# Side-chain chemistry at the interface of a minibinder and a mycobacterial helix-turn-helix protein

A protein surface that mixes aromatic and aliphatic side chains with charged groups and exposed backbone poses a problem of balance. A binder has to cover the nonpolar parts without stripping water from polar groups that it cannot pair with. The target here, a helix-turn-helix family protein from Mycobacteriaceae, presented such a surface to a minibinder of 94 residues.

Target sequence: MTGRTPSSERVARTQAVRLGAALRQARESRGWSRDRLGRETGLASNTIRAIERAGTSEPGFFTVAAIARALEIGLAELYTLPN

Starting binder sequence: PSPKTSEDFLEALSDLVKYVETDLKKAKKAVREAIKAMKEMMKTASKDMRKFIKRFIKKLEKVLKVKDLKKFAKKIYDLDDDLDKLFIYFLENS

Predicted starting complex, target first:
Amino acid sequence: MTGRTPSSERVARTQAVRLGAALRQARESRGWSRDRLGRETGLASNTIRAIERAGTSEPGFFTVAAIARALEIGLAELYTLPN
Amino acid sequence: PSPKTSEDFLEALSDLVKYVETDLKKAKKAVREAIKAMKEMMKTASKDMRKFIKRFIKKLEKVLKVKDLKKFAKKIYDLDDDLDKLFIYFLENS
């Protein structure tokens, strides 16, 4: 740990779940498989699955940005919109 | 941060991602717009977050001095963790 075990790590986990769900919904809204998204982004299909499930890895900013760009959604729509 | 400041920051990042490998002038403009928005973010940020944002702005100002597009892109990609931390901050404060 970075010297603390703050609630911010648990909040970051919660936000990772929200992000993964939003990305999954965006992919499904386009009718794309994870394999199709993988071809468009250069990411492995298993990596996309882990991101959508908020599994053991948290994606970095540029991984999320590549997915959002391939799905033609704005970063603002993904990160800042309430409800 | 205000809704307008958050929108300006995220729009600047979207532009940066769009141009980082293809158009040095536009990518640098996006970096400058991101810095502007981050300076506004500092006015309402916690002490620790202000310190982080100040350090991050200094890193970006150094990247603005890079004249080679490939080196510029590499340096921007090296900031992935810092950008992720800012996204966490936005999510916590939105």
């Amino acid at each position: 740990m970075t010297g603390r075990t703050p609630s911010s790590e648990r909040v970051a986990r919660t936000q990772a779940v929200r992000l993964g769900a939003a990305l999954r919904q965006a992919r499904e809204s386009r009718g794309w498989s994870r394999d199709r998204l993988g071809r468009e982004t250069g990411l492995a299909s298993n990596t996309i699955r882990a991101i959508e499930r908020a599994g053991t890895s948290e994606p970095g900013f540029f991984t999320v940005a590549a997915i959002a760009r391939a799905l033609e959604i704005g970063l603002a729509e993904l990160y800042t919109l309430p409800n | 941060p205000s809704p307008k400041t958050s929108e300006d920051f995220l729009e600047a990042l979207s532009d940066l991602v769009k141009y980082v490998e293809t158009d040095l002038k536009k990518a640098k403009k996006a970096v400058r717009e991101a810095i502007k928005a981050m300076k506004e973010m500092m006015k309402t940020a916690s002490k620790d977050m202000r310190k982080f944002i100040k350090r991050f702005i200094k890193k970006l100002e150094k990247v603005l001095k890079v004249k080679d597009l490939k080196k510029f892109a590499k340096k921007i990609y090296d900031l992935d963790d810092d950008l992720d931390k800012l996204f966490i901050y936005f999510l916590e404060n939105s």

Helices 1 and 4 of the binder faced a site that included the target's helical residues Gln15, Phe61, Phe62, Arg69 and Tyr79 and its loop from Ser57 to Gly60. All structures were generated by a model, and the effects on binding were predicted from those structures rather than measured. Each step applied a set of mutations to the best design so far and was compared with that design.

## K18E and D84Y

In helix 1, the binder's Lys18 lay against the target's Arg69 and hydrogen-bonded to it through the backbone, while Asp84 in helix 4 only grazed the target's Pro59, Gly60 and Phe61. Together, K18E and D84Y gave a large predicted gain, and both were carried forward. Glu18 had no persistent contact at this stage, but Tyr84 covered the target's Glu58 through Phe61 and reached Val64. A broad ring lying across the loop was the likely benefit, although neither mutation was tested alone.

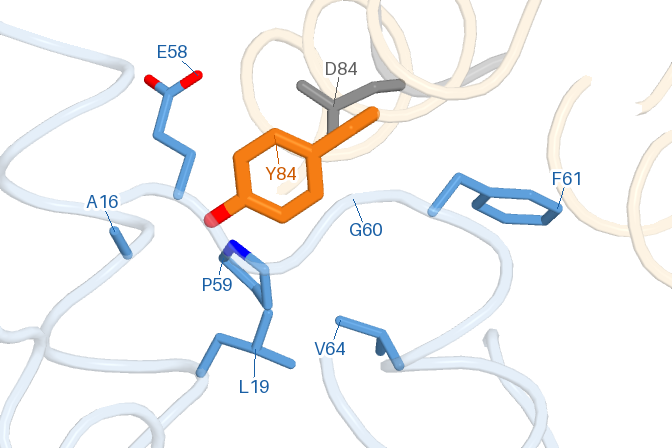
D84Y, with the old side chain in gray, the new one in orange, and target residues including Glu58, Pro59, Gly60 and Phe61 in blue. Here and below, any dashes link polar atoms that lie close in one sampled model; only those that persist from model to model count as bonds in the text.

## F87Y and E92Q

Further along helix 4, Phe87 sat among the target's Leu19, Phe61, Val64, Leu75 and Tyr79, and Glu92 formed a hydrogen bond with the target's Gln15 and a salt bridge with Arg18. Predicted binding was essentially unchanged by F87Y and E92Q, which were not kept. Tyr87 hydrogen-bonded to the Leu75 backbone but lost Val64 and Tyr79, and Gln92 rested on the target's Val11 and Gln15. The new interactions may simply have offset those surrendered.

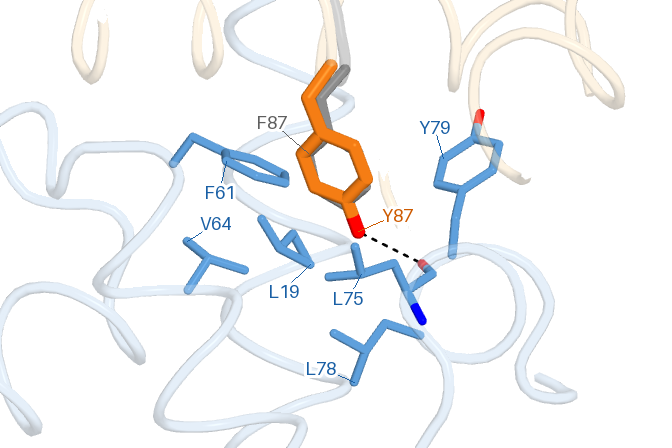
F87Y among the target's Leu19, Phe61, Val64 and Leu75.

## S14L, Y77M and I88S

The binder's Ser14, in helix 1, brushed the target's Leu75. In helix 4, Tyr77 met the target's Phe62, and Ile88 met its Gln15 and Leu19. With S14L, Y77M and I88S, computed binding went down sharply, and the set was dropped. Leu14 reached Leu75 and Met77 retained Phe62, but Ser88 held no lasting contact. Lost nonpolar cover over Leu19 was one plausible cause, and added bulk at binder position 14 another.

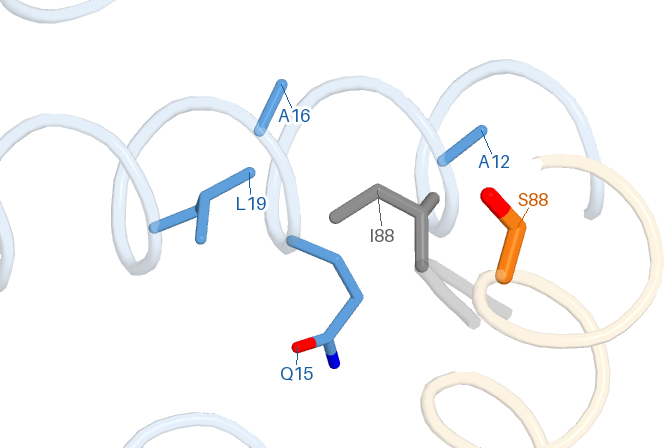
I88S beside the target's Gln15, Ala16 and Leu19.

## L13I and D80M

Leu13 in helix 1 touched the target's Phe61, while Asp80 in helix 4 lay against Gly60 and Phe62 and hydrogen-bonded to the backbone of Phe61 and Phe62. The variant carrying L13I and D80M was far less likely to bind, by the model, and was set aside. It could not be placed reliably on the target, so its contacts offered no explanation. On chemical grounds, methionine is a poor substitute for a hydrogen-bonding carboxylate, and isoleucine suits a helix less well than leucine.

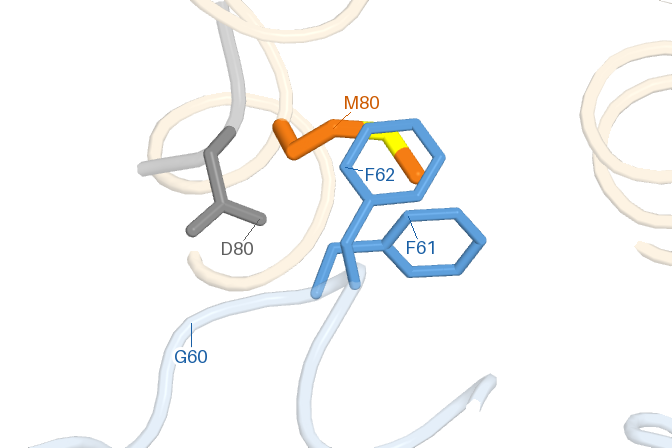
D80M near the target's Gly60, Phe61 and Phe62, with the variant superimposed on the earlier design's pose.

## E11N, I88M and E92F

Glu11 in helix 1 had no regular partner on the target. The binder's Ile88 touched the target's Gln15 and Leu19, and Glu92 made polar bonds to Gln15 and Arg18. Predicted binding was much stronger with E11N, I88M and E92F, and this variant became the best design so far. Asn11 only skimmed the target's Ala76, Met88 kept the isoleucine's partners, and Phe92 spread over Gln15, Arg18 and Leu19. The binder's Ser14 also gained a hydrogen bond to the target's Leu75 backbone. Covering the methylene groups of glutamine and arginine may have been worth more than an exposed salt bridge, though the individual contributions were not separated.

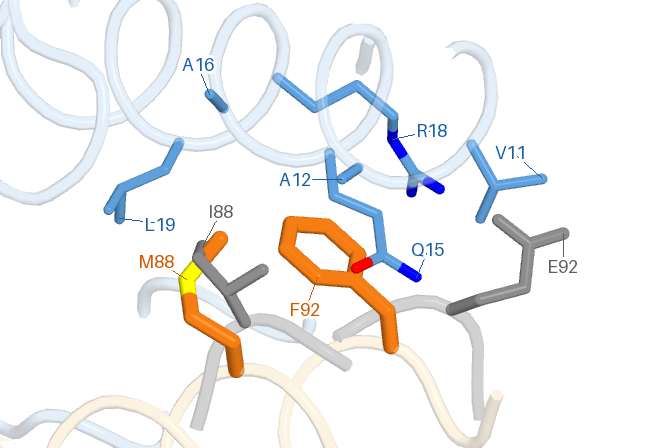
I88M and E92F facing the target's Gln15, Arg18 and Leu19.

## S14D, Y84N and L91M

The binder's Ser14 now bonded to the target's Leu75 backbone, Tyr84 covered the loop, and Leu91, late in helix 4, touched the target's Leu78 and Tyr79. S14D, Y84N and L91M produced a predicted loss, so the combination was not retained. Asp14 preserved the hydrogen bond, but Asn84 no longer reached the target's Glu58 or Pro59, and Met91 touched only Leu78. Reduced coverage of the loop probably contributed.

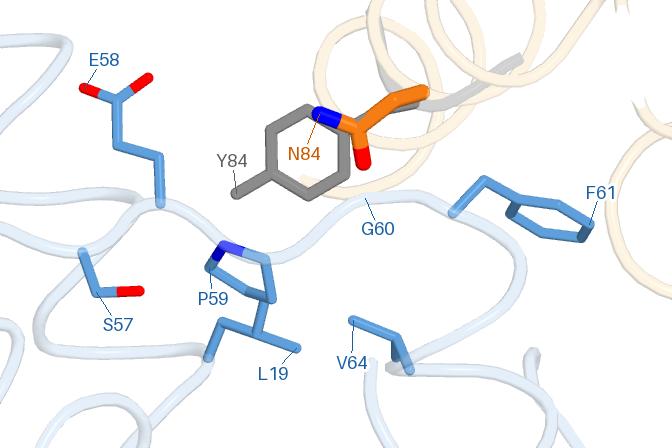
Y84N alongside the target's Glu58, Pro59, Gly60 and Phe61.

## E7I and L91M

Near the start of helix 1, Glu7 made only glancing contact with the target's Ala76, while the binder's Leu91 lay on Leu78 and Tyr79. Computed binding went up with E7I and L91M, and both were adopted. Met91 kept the leucine's partners. Ile7 settled against the target's Tyr79, as did the binder's Pro3, Ser6 and Leu10. Replacing a carboxylate with hydrocarbon may have let helix 1 close around that ring, although a contribution from Met91 could not be excluded.

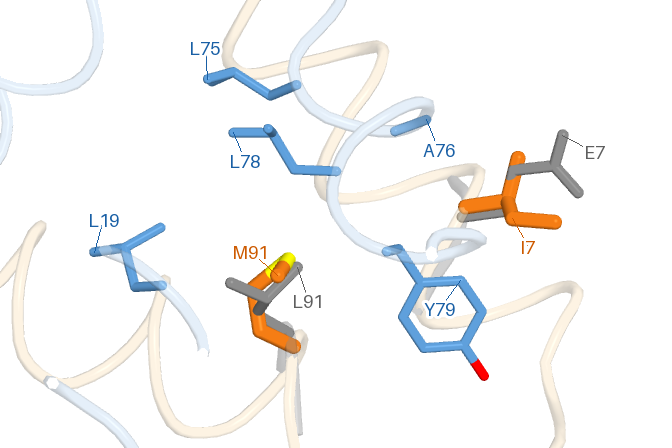
L91M and E7I around the target's Ala76, Leu78 and Tyr79.

## L83I, F87Q and S94A

Leu83 in helix 4 contacted the target's Phe61 and Phe62, and the binder's Phe87 lay among Leu19, Phe61, Val64 and Leu75. Its terminal loop residue, Ser94, hydrogen-bonded to the target's Tyr79. Predicted binding was greatly reduced by L83I, F87Q and S94A, which were discarded. Ile83 kept its partners, but Gln87 retained only Phe61 and Ala94 disengaged. A polar amide probably filled the nonpolar hollow less well than a phenyl ring had.

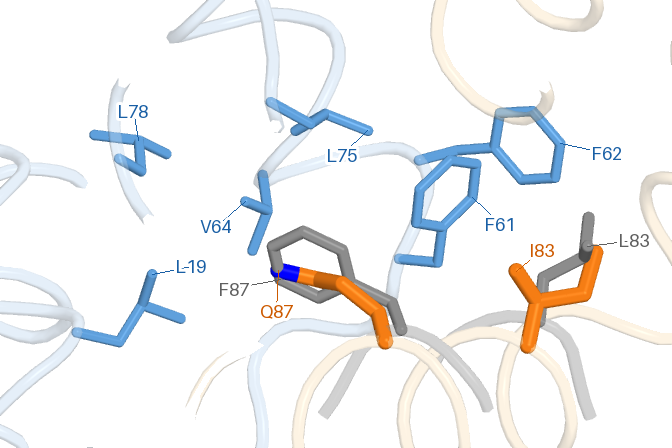
F87Q and L83I with the target's Leu19, Phe61, Phe62 and Leu75.

## Y77W, D80R and F90T

Along helix 4, Tyr77 leaned on the target's Phe62, Asp80 bonded to the backbone of Phe61 and Phe62, and Phe90 scarcely reached the target's Tyr79. After Y77W, D80R and F90T, computed binding stayed about level, and the best design so far was unaltered. Trp77 and Arg80 both lay against Phe62, while Thr90 remained marginal. The backbone hydrogen bonds had gone, which suggested that they were dispensable here, perhaps because the larger side chains compensated.

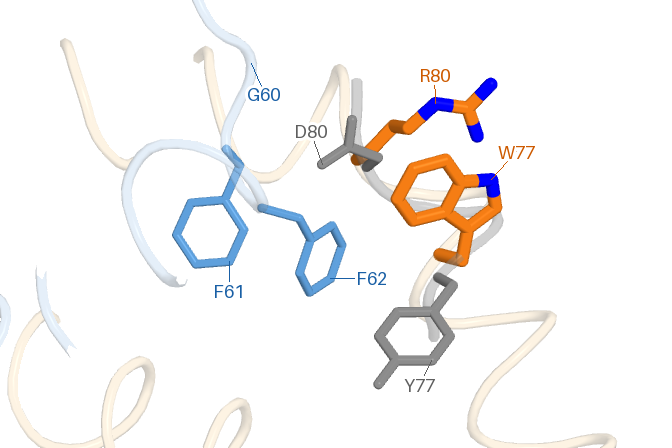
D80R and Y77W next to the target's Gly60, Phe61 and Phe62.

## L10I and D80T

Leu10 in helix 1 spanned the target's Leu75, Ala76 and Tyr79, and the binder's Asp80 engaged Gly60 through Phe62. Predicted binding was weaker with L10I and D80T, and neither was kept. Thr80 maintained hydrogen bonding to the target backbone, but Ile10 lost Tyr79 and the binder's Ser14 lost its bond to Leu75. Branching close to the backbone at position 10 may have disturbed the seating of helix 1.

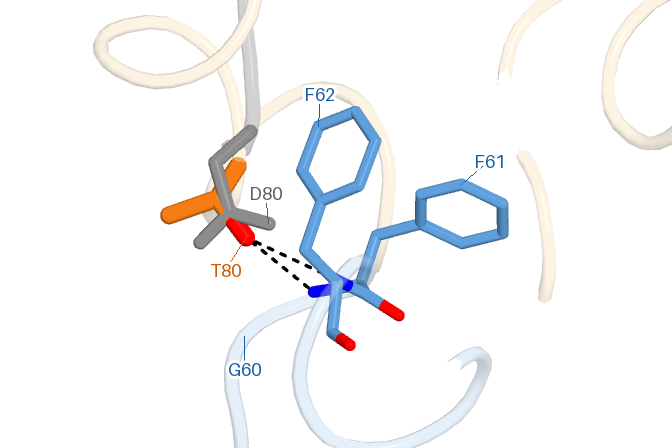
D80T beside the target's Gly60, Phe61 and Phe62.

## S14L and F92Q

This step replaced the binder's Ser14, bonded to the target's Leu75 backbone, with leucine, and its Phe92, resting on Gln15 and Arg18, with glutamine. A large predicted loss followed, and the pair was rejected. Leu14 touched the target's Gly74 and Leu75 without a hydrogen bond, Gln92 kept only Gln15, and the start of helix 1 left Tyr79. Since glutamine at position 92 had earlier appeared comparable to glutamate, removal of the ring probably mattered, as may the displacement of helix 1.

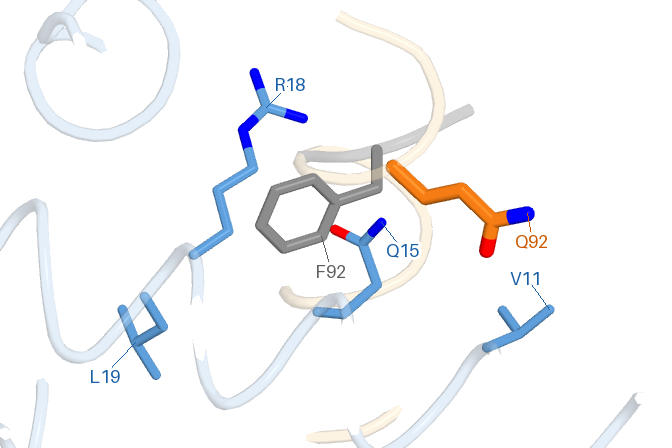
F92Q opposite the target's Gln15, Arg18 and Leu19.

## P3Y, L83N and F90W

The binder's Pro3 touched the target's Tyr79, which Phe90 only grazed, and Leu83 lay against the target's Phe61 and Phe62. With P3Y, L83N and F90W, the design was much less likely to bind, by the model, and went no further. No dependable bound arrangement emerged, leaving the cause uncertain. Asparagine would be expected to make a poor neighbor for the phenyl rings, but either new aromatic residue might also have interfered.

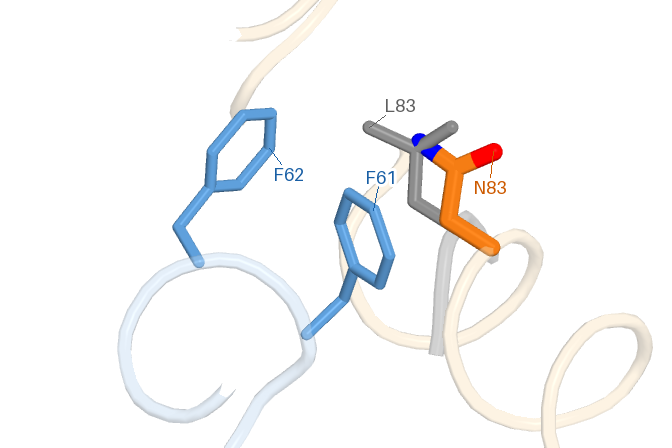
L83N with the target's Phe61 and Phe62.

## V17Y, M88Y and F92L

Val17 in helix 1 fitted against the target's Phe61, Phe62 and Ala65. In helix 4, Met88 covered the target's Gln15 and Leu19, and Phe92 its Gln15 and Arg18. Computed binding fell steeply with V17Y, M88Y and F92L, and none was carried forward. Tyr17 left Phe61 and extended to the target's Ala66 and Arg69, Tyr88 shifted to its Ala16, and Leu92 kept the same partners. The tyrosines may have been too bulky for the spaces they inherited.

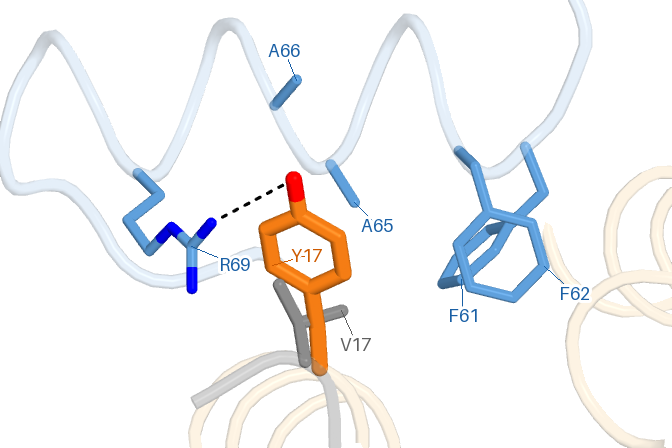
V17Y near the target's Phe61, Phe62, Ala65 and Arg69.

## P3R and Y84G

Pro3 of the binder sat on the target's Tyr79, and Tyr84 lay across its Glu58 through Phe61. P3R and Y84G left predicted binding much weaker and were not adopted. Arg3 still reached Tyr79, whereas Gly84 retained only a faint contact with Phe61. The uncovered loop was the likelier cause, possibly compounded by the tendency of glycine to destabilize helices.

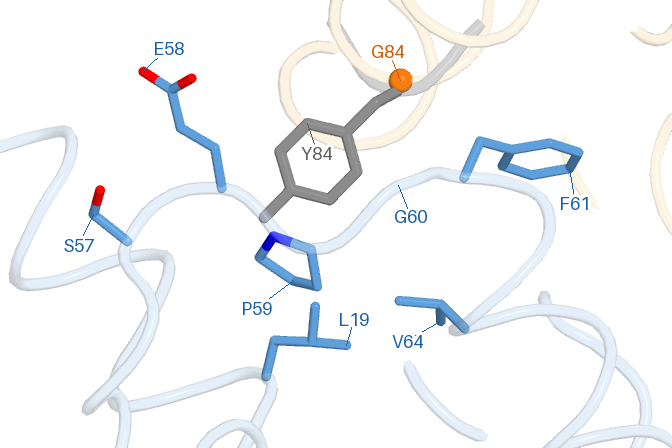
Y84G by the target's Glu58, Pro59, Gly60 and Phe61.

## L10I and F92Y

The binder's Leu10 contacted the target's Leu75, Ala76 and Tyr79, and Phe92 contacted Gln15 and Arg18. Predicted binding was reduced by L10I and F92Y, so the best design so far stood. Both new residues kept those partners, and Tyr92 added the target's Leu19 and a hydrogen bond to its Leu78 backbone. These local contacts did not explain the loss. Elsewhere, the binder's Ser14 lost its hydrogen bond, as in the earlier L10I variant, and Glu18 lost a salt bridge that it had by then formed with the target's Arg69, again suggesting a shift of helix 1.

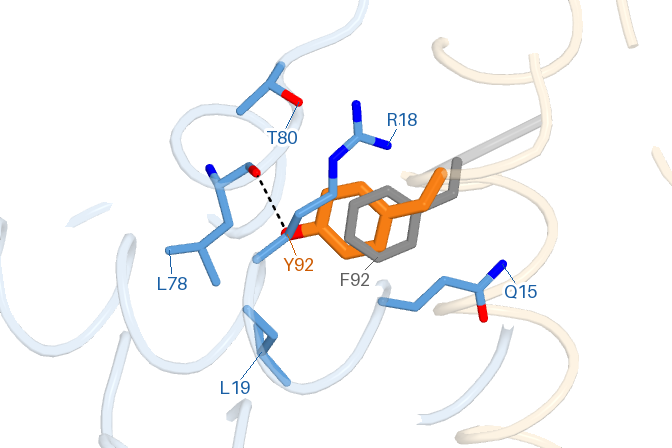
F92Y among the target's Gln15, Arg18, Leu19 and Leu78.

## L13F and Y84L

Leu13 and Tyr84 of the binder both touched the target's Phe61, with the tyrosine continuing over Glu58, Pro59 and Gly60. L13F and Y84L brought a large predicted loss and were left behind. Both new side chains contacted Phe61 alone. Nonpolar character at position 84 thus appeared insufficient without the reach of the ring, although crowding by Phe13 was also possible.

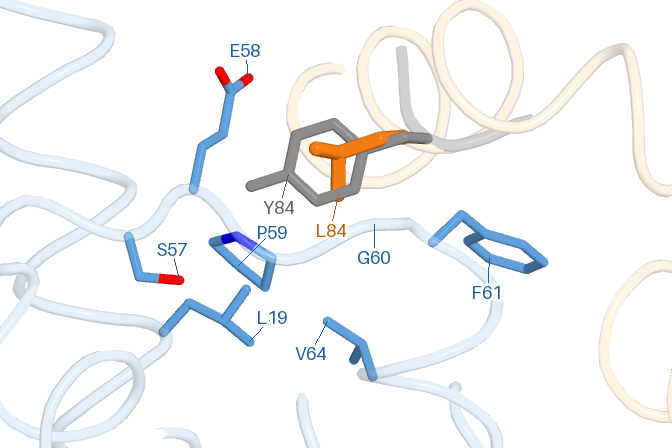
Y84L facing the target's Glu58, Pro59, Gly60 and Phe61.

## S6P and L10E

In helix 1, Ser6 and Leu10 both met the target's Tyr79, and Leu10 also covered Leu75 and Ala76. By the model, S6P and L10E made the design far less likely to bind, and they were dropped. Pro6 had no stable contact, Glu10 kept only Ala76, and the binder's Pro3, Ile7 and Ser14 lost their interactions. Proline may have distorted the helix, while glutamate probably brought an unfavorable charge to a nonpolar patch.

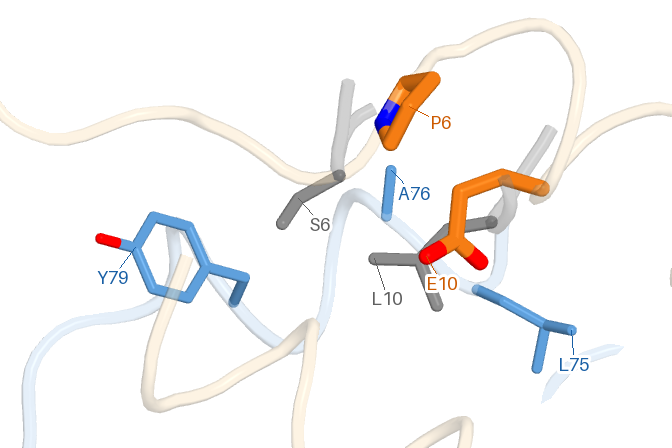
L10E and S6P near the target's Leu75, Ala76 and Tyr79.

## I7M, S14F and M91L

The binder's Ile7 rested on the target's Tyr79, Ser14 bonded to the Leu75 backbone, and Met91 covered Leu78 and Tyr79. Computed binding went far down with I7M, S14F and M91L, which were not retained. Met7 made no persistent contact, and Phe14 and Leu91 only brushed the target. Phenylalanine could not supply the serine's hydrogen bond, and its bulk may have loosened the fit around Tyr79.

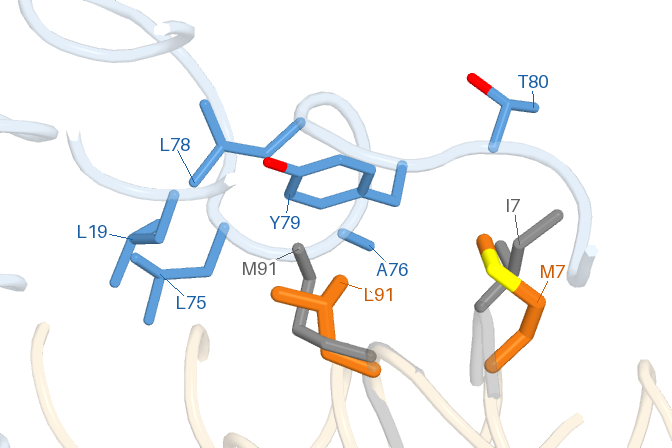
M91L and I7M around the target's Leu75, Leu78 and Tyr79.

## The resulting design

The best design overall came from the step combining E7I and L91M. It differed from the start by E7I, E11N, K18E, D84Y, I88M, L91M and E92F. Its predicted binding was much stronger than that of the starting design, and its interface was modelled with confidence.

Final binder sequence: PSPKTSIDFLNALSDLVEYVETDLKKAKKAVREAIKAMKEMMKTASKDMRKFIKRFIKKLEKVLKVKDLKKFAKKIYDLDDDLYKLFMYFMFNS

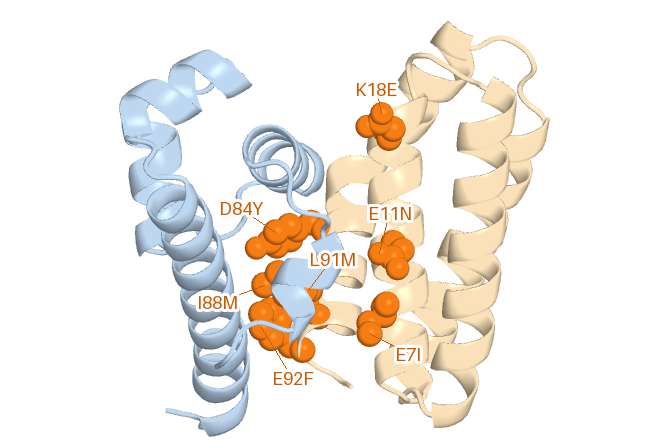
The whole final complex, with the target in pale blue, the binder in pale orange, and side chains that differ from the start as orange spheres.

## What the predictions favored

The predictions favored broad nonpolar coverage from both binder helices, though every inference rested on mutations made in combination. On helix 4, this meant Tyr84 across the target's loop, Leu83 against its Phe61 and Phe62, and an aromatic ring at position 87 between its Leu19 and Leu75. Met88 and Phe92 extended the cover over the target's Gln15, Arg18 and Leu19, and Met91 over Leu78 and Tyr79. On helix 1, the preferred side chains were aliphatic, with Ile7 and Leu10 at the target's Tyr79 and Leu13 and Val17 at its Phe61, together with a small Ser14 bonded to the Leu75 backbone. The binder's Asp80 also paired with target backbone, although arginine was tolerated there in one combination.

By the same predictions, a binder should avoid smaller side chains at position 84, small polar or amide side chains in place of the nonpolar ones at 83, 87, 88 and 92, and added bulk at 14 and 17. Charge or branching near the backbone at position 10, and proline at position 6, likewise accompanied weaker predicted binding.